Biochemist: What surface does this minibinder cover on its target, an Lcl C-terminal domain-containing protein from Pseudomonadota?

Structural biologist: A patch of loops, strand and helix, mixing aromatic side chains with glutamates. All structures and outcomes here are computed, not measured.

Biochemist: The target sequence is: MSRTCQTTVCCLLVLLPLSGNAQTCWIKTITATTPTARFTSFNNGTVLDKYTGLIWKKCSEGQQWNAASHTCHFFATAYNWQEALQQAQTVNSSTGFAGYKDWRVPNIKELNTLLEEQCEDPAINLTVFPTTPGKVFWSSSPHAGSGTNAWGVDFYYGYPSGQNPKDNYYTQVRLVRGGQ

The starting binder, our first parent, is: MDEDRFSEHAEIFIELFEELDRRSKKYGKKNPKFGELLEKLIKMRKGDNGSTREEYRILKHEFMEELNKEFW

Each mutant edits the binder and is compared with the parent, the best design so far. What does Arg53Thr + Met64Arg + Leu67Ile do?

Structural biologist: Arg53 lies against the target's Trp26 and forms a salt bridge with its Glu120. Met64 touches target Glu117 and Pro160, and Leu67 also meets Pro160. The mutant comes out behind in the prediction. It has no reliable placement, and no single edit can be blamed.

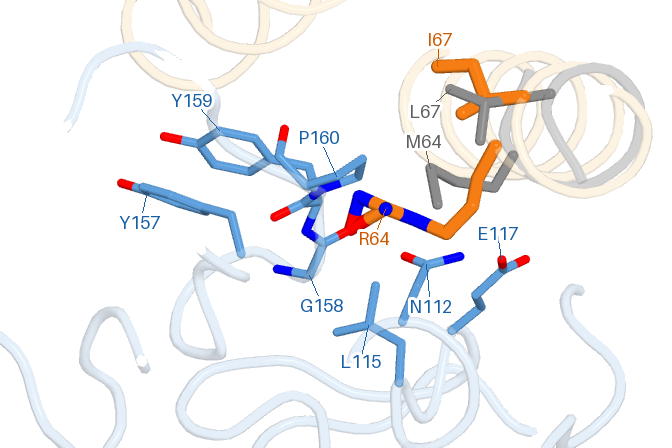
Met64Arg and Leu67Ile near target Glu117 and Pro160, with old side chains gray, new ones orange and target residues blue. These views use one predicted model apiece and draw its polar contacts as dashes; the description keeps to bonds found in a majority of the models.

Biochemist: What about Lys60Ile?

Structural biologist: Lys60, in helix 3, pairs with the target's Glu117 and hydrogen-bonds to its Gly158 backbone. The prediction comes out about level, so the parent stays. Isoleucine makes no lasting contact, but binder His61 gains a hydrogen bond to Glu117, perhaps compensating.

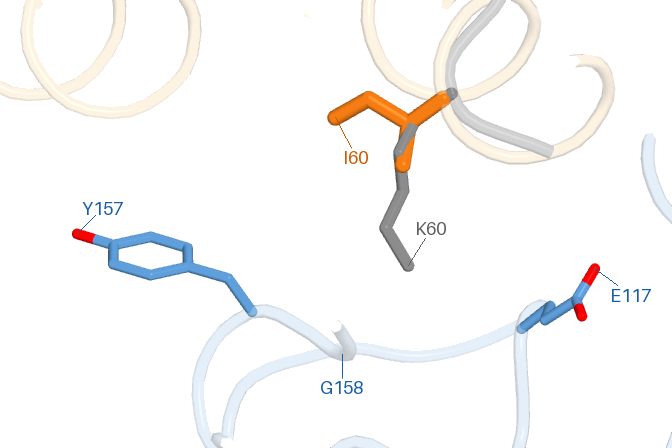
Lys60Ile beside target Glu117, Tyr157 and Gly158.

Biochemist: And Arg57Ala?

Structural biologist: Arg57, also in helix 3, touches target Trp26, forms a salt bridge with Glu120 and hydrogen-bonds to the backbone of Glu117, Cys119 and Tyr157. The mutant comes out ahead in the prediction and becomes the parent. Alanine keeps only Trp26, while binder Ile58 reaches target Ile30 and binder His61 bonds to Glu117. A small side chain may let the helix settle better.

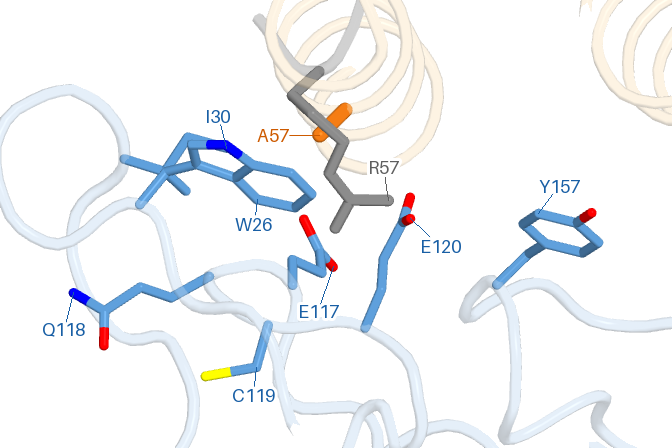
Arg57Ala among target Trp26, Glu117, Cys119, Glu120 and Tyr157.

Biochemist: How does Leu16Ile fare?

Structural biologist: Leu16, in helix 1, rests on the target's Pro160. This edit comes out behind in the prediction. Isoleucine meets target Tyr159 instead, possibly a poorer fit with the helix sitting as it does in this parent.

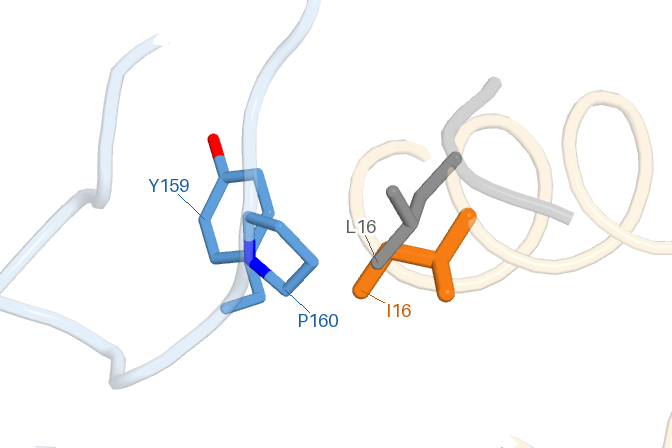
Leu16Ile with target Tyr159 and Pro160.

Biochemist: What happens with Phe13Tyr + Arg23Ile + Phe71Tyr?

Structural biologist: None of the three holds a stable target contact in this parent. Together they come out ahead in the prediction, and all are carried forward. Tyr13 lies against target Tyr157 and hydrogen-bonds to Glu120, as phenylalanine cannot. Ile23 meets the nonpolar Trp151 and Pro160, while Tyr71 stays unengaged. Binder Glu19 also joins the interface. Helix 1 seems better anchored, though the credit can't be divided.

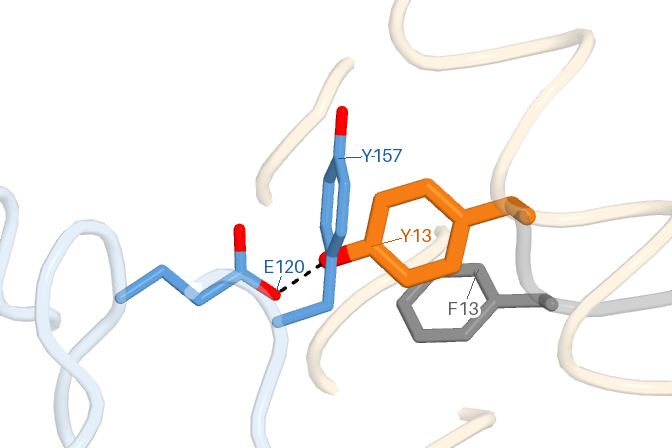
Phe13Tyr near target Glu120 and Tyr157, with the old binder laid onto the new pose.

Biochemist: And Glu19Ser?

Structural biologist: Glu19 lies along target Tyr159 and Ser161 and hydrogen-bonds to the Gly162 backbone. The prediction puts the mutant far behind. Serine, probably too short, loses these contacts, and binder Tyr13 loses its own, although binder Glu11 and Glu15 pick up target tyrosines.

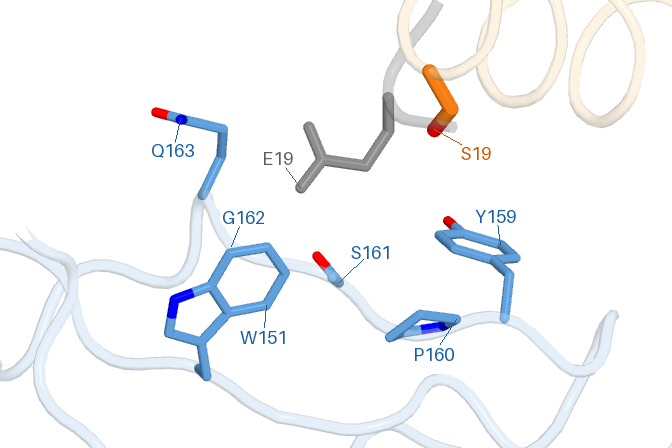
Glu19Ser beside target Tyr159, Ser161 and Gly162.

Biochemist: What of Leu16Phe?

Structural biologist: Leu16 now touches the target's Tyr157 and Tyr159. This mutant comes out far behind in the prediction. Phenylalanine retains only Tyr159, suggesting that its broad ring fits poorly here.

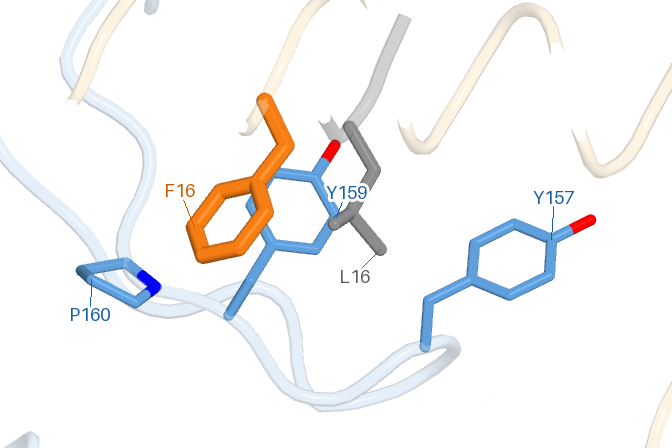
Leu16Phe with target Tyr157, Tyr159 and Pro160.

Biochemist: How about Met1Gln + His61Arg + Trp72Phe?

Structural biologist: Met1 has no regular target partner. His61 touches target Ile30 and hydrogen-bonds to Glu117, and Trp72 grazes Lys109. In the prediction the trio lands far behind, with no trustworthy binding position. Losing the histidine is a plausible cause, but that edit isn't isolated.

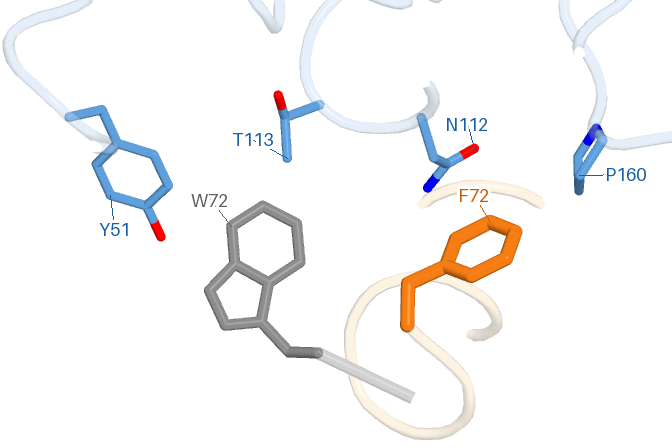
Trp72Phe near target Asn112 and Pro160, with the mutant laid onto the parent's pose.

Biochemist: And Leu16Gly?

Structural biologist: That replaces the leucine lying against target Tyr157 and Tyr159. It comes out behind in the prediction. Glycine makes no contact, the binder shifts, and its Ile12 and Tyr13 leave Tyr157. Removing the side chain probably costs both packing and helix stability.

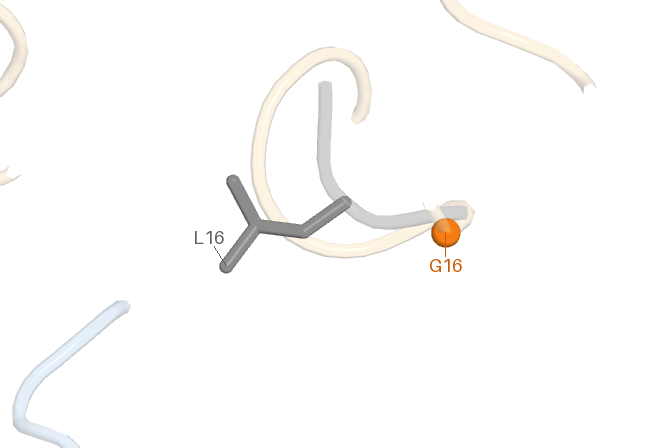
Leu16Gly, with the old binder laid onto the new pose and no target residue close enough to draw.

Biochemist: What does Ala57Tyr do?

Structural biologist: Ala57 sits against the target's Trp26. The mutant falls far behind in the prediction. Tyrosine keeps Trp26 and adds a hydrogen bond to Glu120, but binder Arg53 loses Trp26 and binder Ile23 loses target Trp151. As with arginine here, bulk may disturb the surrounding fit.

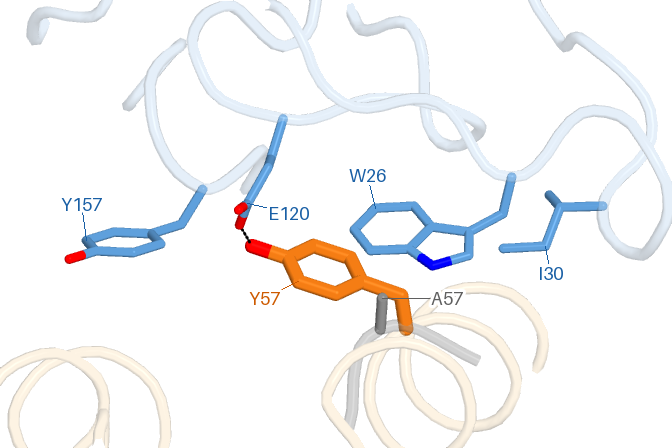
Ala57Tyr among target Trp26, Ile30, Glu120 and Tyr157.

Biochemist: And Lys26Glu + Ala57Val + Leu67Asn?

Structural biologist: Binder Lys26 skims target His143, Ala144 and Gly145, Ala57 meets target Trp26, and Leu67 brushes Pro160. The combination comes out far behind in the prediction, and its placement is uncertain. Valine might crowd position 57, but either other edit could be responsible.

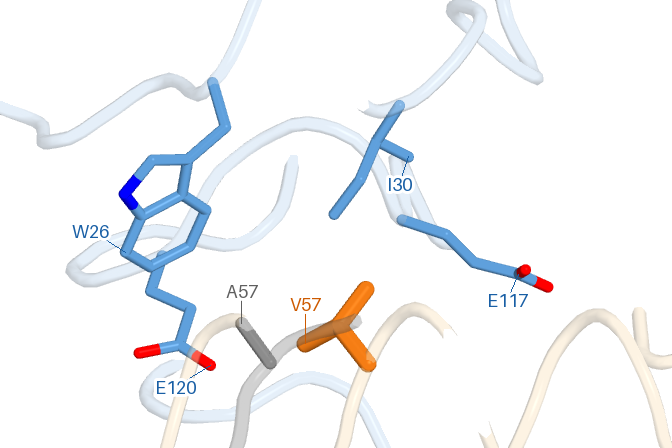
Ala57Val near target Trp26 and Ile30, with the mutant laid onto the parent's pose.

Biochemist: What about Leu16Ile in the current parent?

Structural biologist: Here Leu16 contacts target Tyr157 and Tyr159, rather than Pro160. This time the edit comes out ahead in the prediction, giving a new parent. Isoleucine touches the same tyrosines, so the contacts don't explain the gain. The reversal suggests that the intervening edits changed which shape fits.

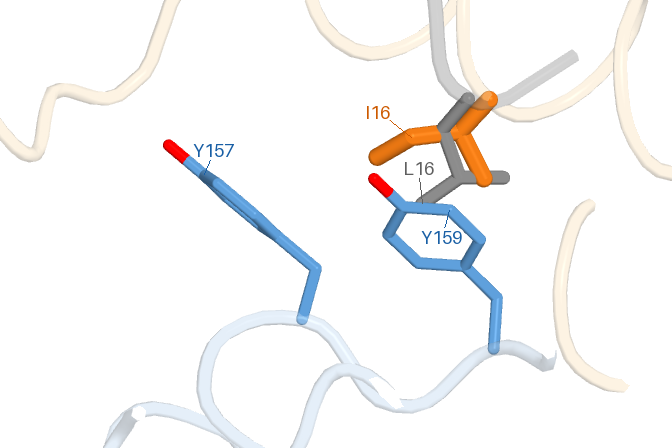
Leu16Ile against target Tyr157 and Tyr159.

Biochemist: How does Arg53His fare?

Structural biologist: Arg53 lies on target Trp26 and pairs its charge with Glu120. The predicted result is far behind the parent. Histidine still touches both, but a hydrogen bond replaces the salt bridge, and binder Leu20 and Ile23 lose target Pro160 and Trp151, respectively. Arginine's reach and charge probably both matter.

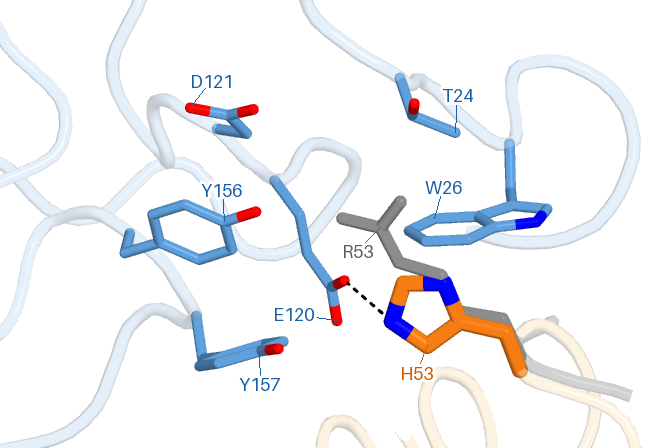
Arg53His beside target Trp26 and Glu120.

Biochemist: And Glu54Gln?

Structural biologist: Glu54, in helix 3, touches target Trp26 and hydrogen-bonds to Thr29. The mutant comes out far behind in the prediction. Glutamine only grazes Thr29, and binder Asn68 loses its bond to target Glu117. The carboxylate may accept the threonine's hydrogen bond better than a neutral amide.

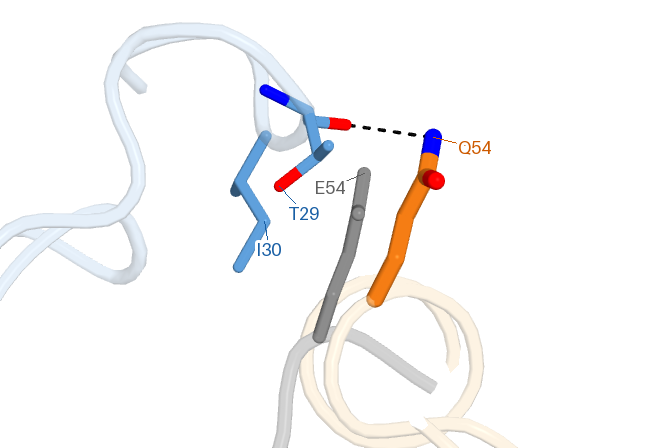
Glu54Gln near target Thr29 and Ile30, with the old binder laid onto the new pose.

Biochemist: What happens with Glu3Arg + Phe6Ile + Glu54Asp?

Structural biologist: Glu3 and Phe6, in the binder's opening loop, make no persistent target contact, while Glu54 meets target Trp26 and Thr29. This set ends up far behind in the prediction, without a dependable pose. Aspartate keeps the charge but may be too short, though the other edits cloud that reading.

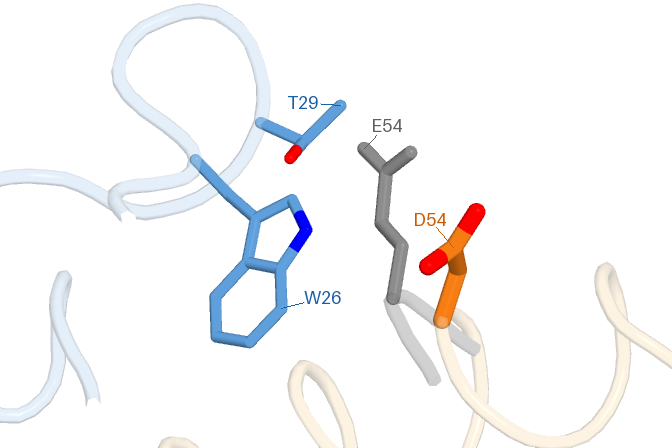
Glu54Asp near target Trp26 and Thr29, with the mutant laid onto the parent's pose.

Biochemist: And Glu15Lys + Gly50Lys + Glu65Lys?

Structural biologist: Glu15 and Gly50 have no consistent target partners, and Glu65 sits near the like-charged target Glu117. Mutant and parent come out about even in the prediction, so the parent stays. None of the lysines engages the target, so removing the apparent repulsion brings no evident benefit in this combination.

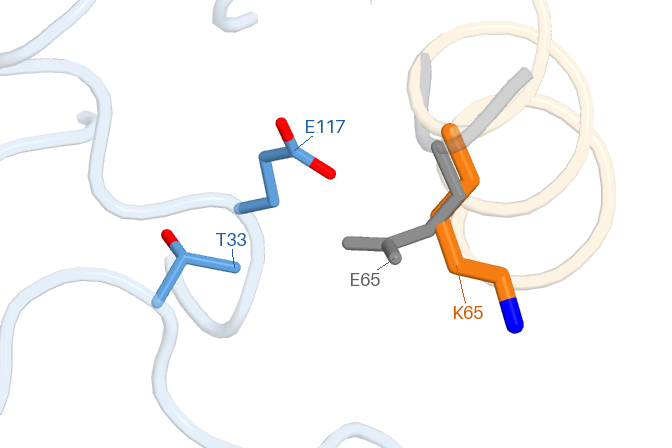
Glu65Lys near target Thr33 and Glu117.

Biochemist: What about Phe6Gln?

Structural biologist: Phe6 has no firm contact with the target. The prediction is essentially unchanged, and the edit isn't kept. Glutamine is equally unengaged, which probably explains the tolerance, although binder His9 gains a hydrogen bond to target Tyr157 and binder Lys60 a salt bridge to Glu120.

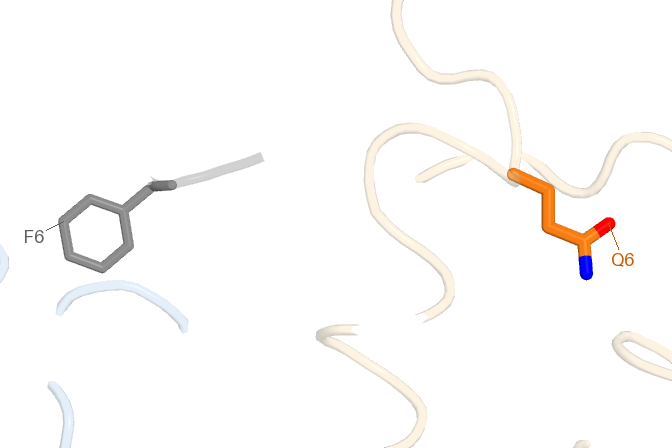
Phe6Gln, with the old binder laid onto the new pose and no target residue close enough to draw.

Biochemist: Which design is best overall?

Structural biologist: The one carrying Phe13Tyr + Leu16Ile + Arg23Ile + Arg57Ala + Phe71Tyr. It comes out far ahead of the start in the prediction, with a confidently modelled interface.

Its sequence is: MDEDRFSEHAEIYIEIFEELDRISKKYGKKNPKFGELLEKLIKMRKGDNGSTREEYAILKHEFMEELNKEYW

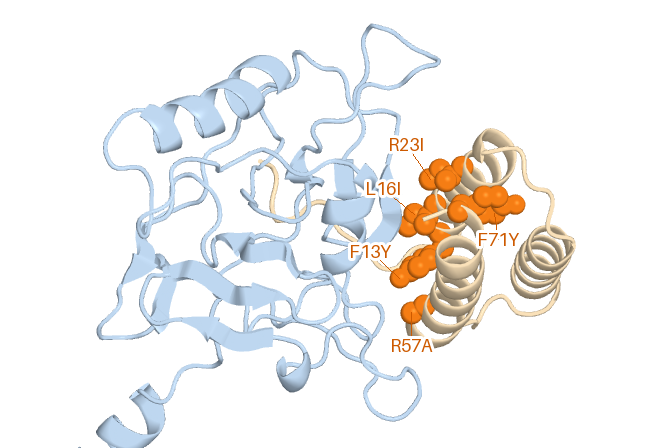
The final complex, with the target pale blue, the binder pale orange and side chains that differ from the start as orange spheres.

Biochemist: So what does this target want from a binder?

Structural biologist: On helix 1, the predictions favor aliphatic side chains at binder positions 12, 16, 20 and 23, covering target Tyr157, Tyr159, Pro160 and Trp151. Isoleucine is preferred at 16 only with the Tyr13, Ile23 and Tyr71 group present. Binder Tyr13 supplies a hydroxyl to target Glu120, and the long Glu19 reaches the target's Gly162 backbone.

On helix 3, they favor Arg53 for target Glu120, Glu54 for target Thr29 and a small alanine at 57, all gathered around the target's Trp26. Binder Ile58, His61, Met64 and Asn68, with the terminal Trp72, extend the interface over target Ile30, Glu117, Pro160, Asn112 and Ile108, though none is edited alone. Binder Lys60 and Phe6 appear replaceable.

The predictions argue against bulk at 57, phenylalanine or glycine at 16, serine at 19, histidine at 53 and glutamine at 54. An extra polar contact is expected to help little if it unsettles the fit around it.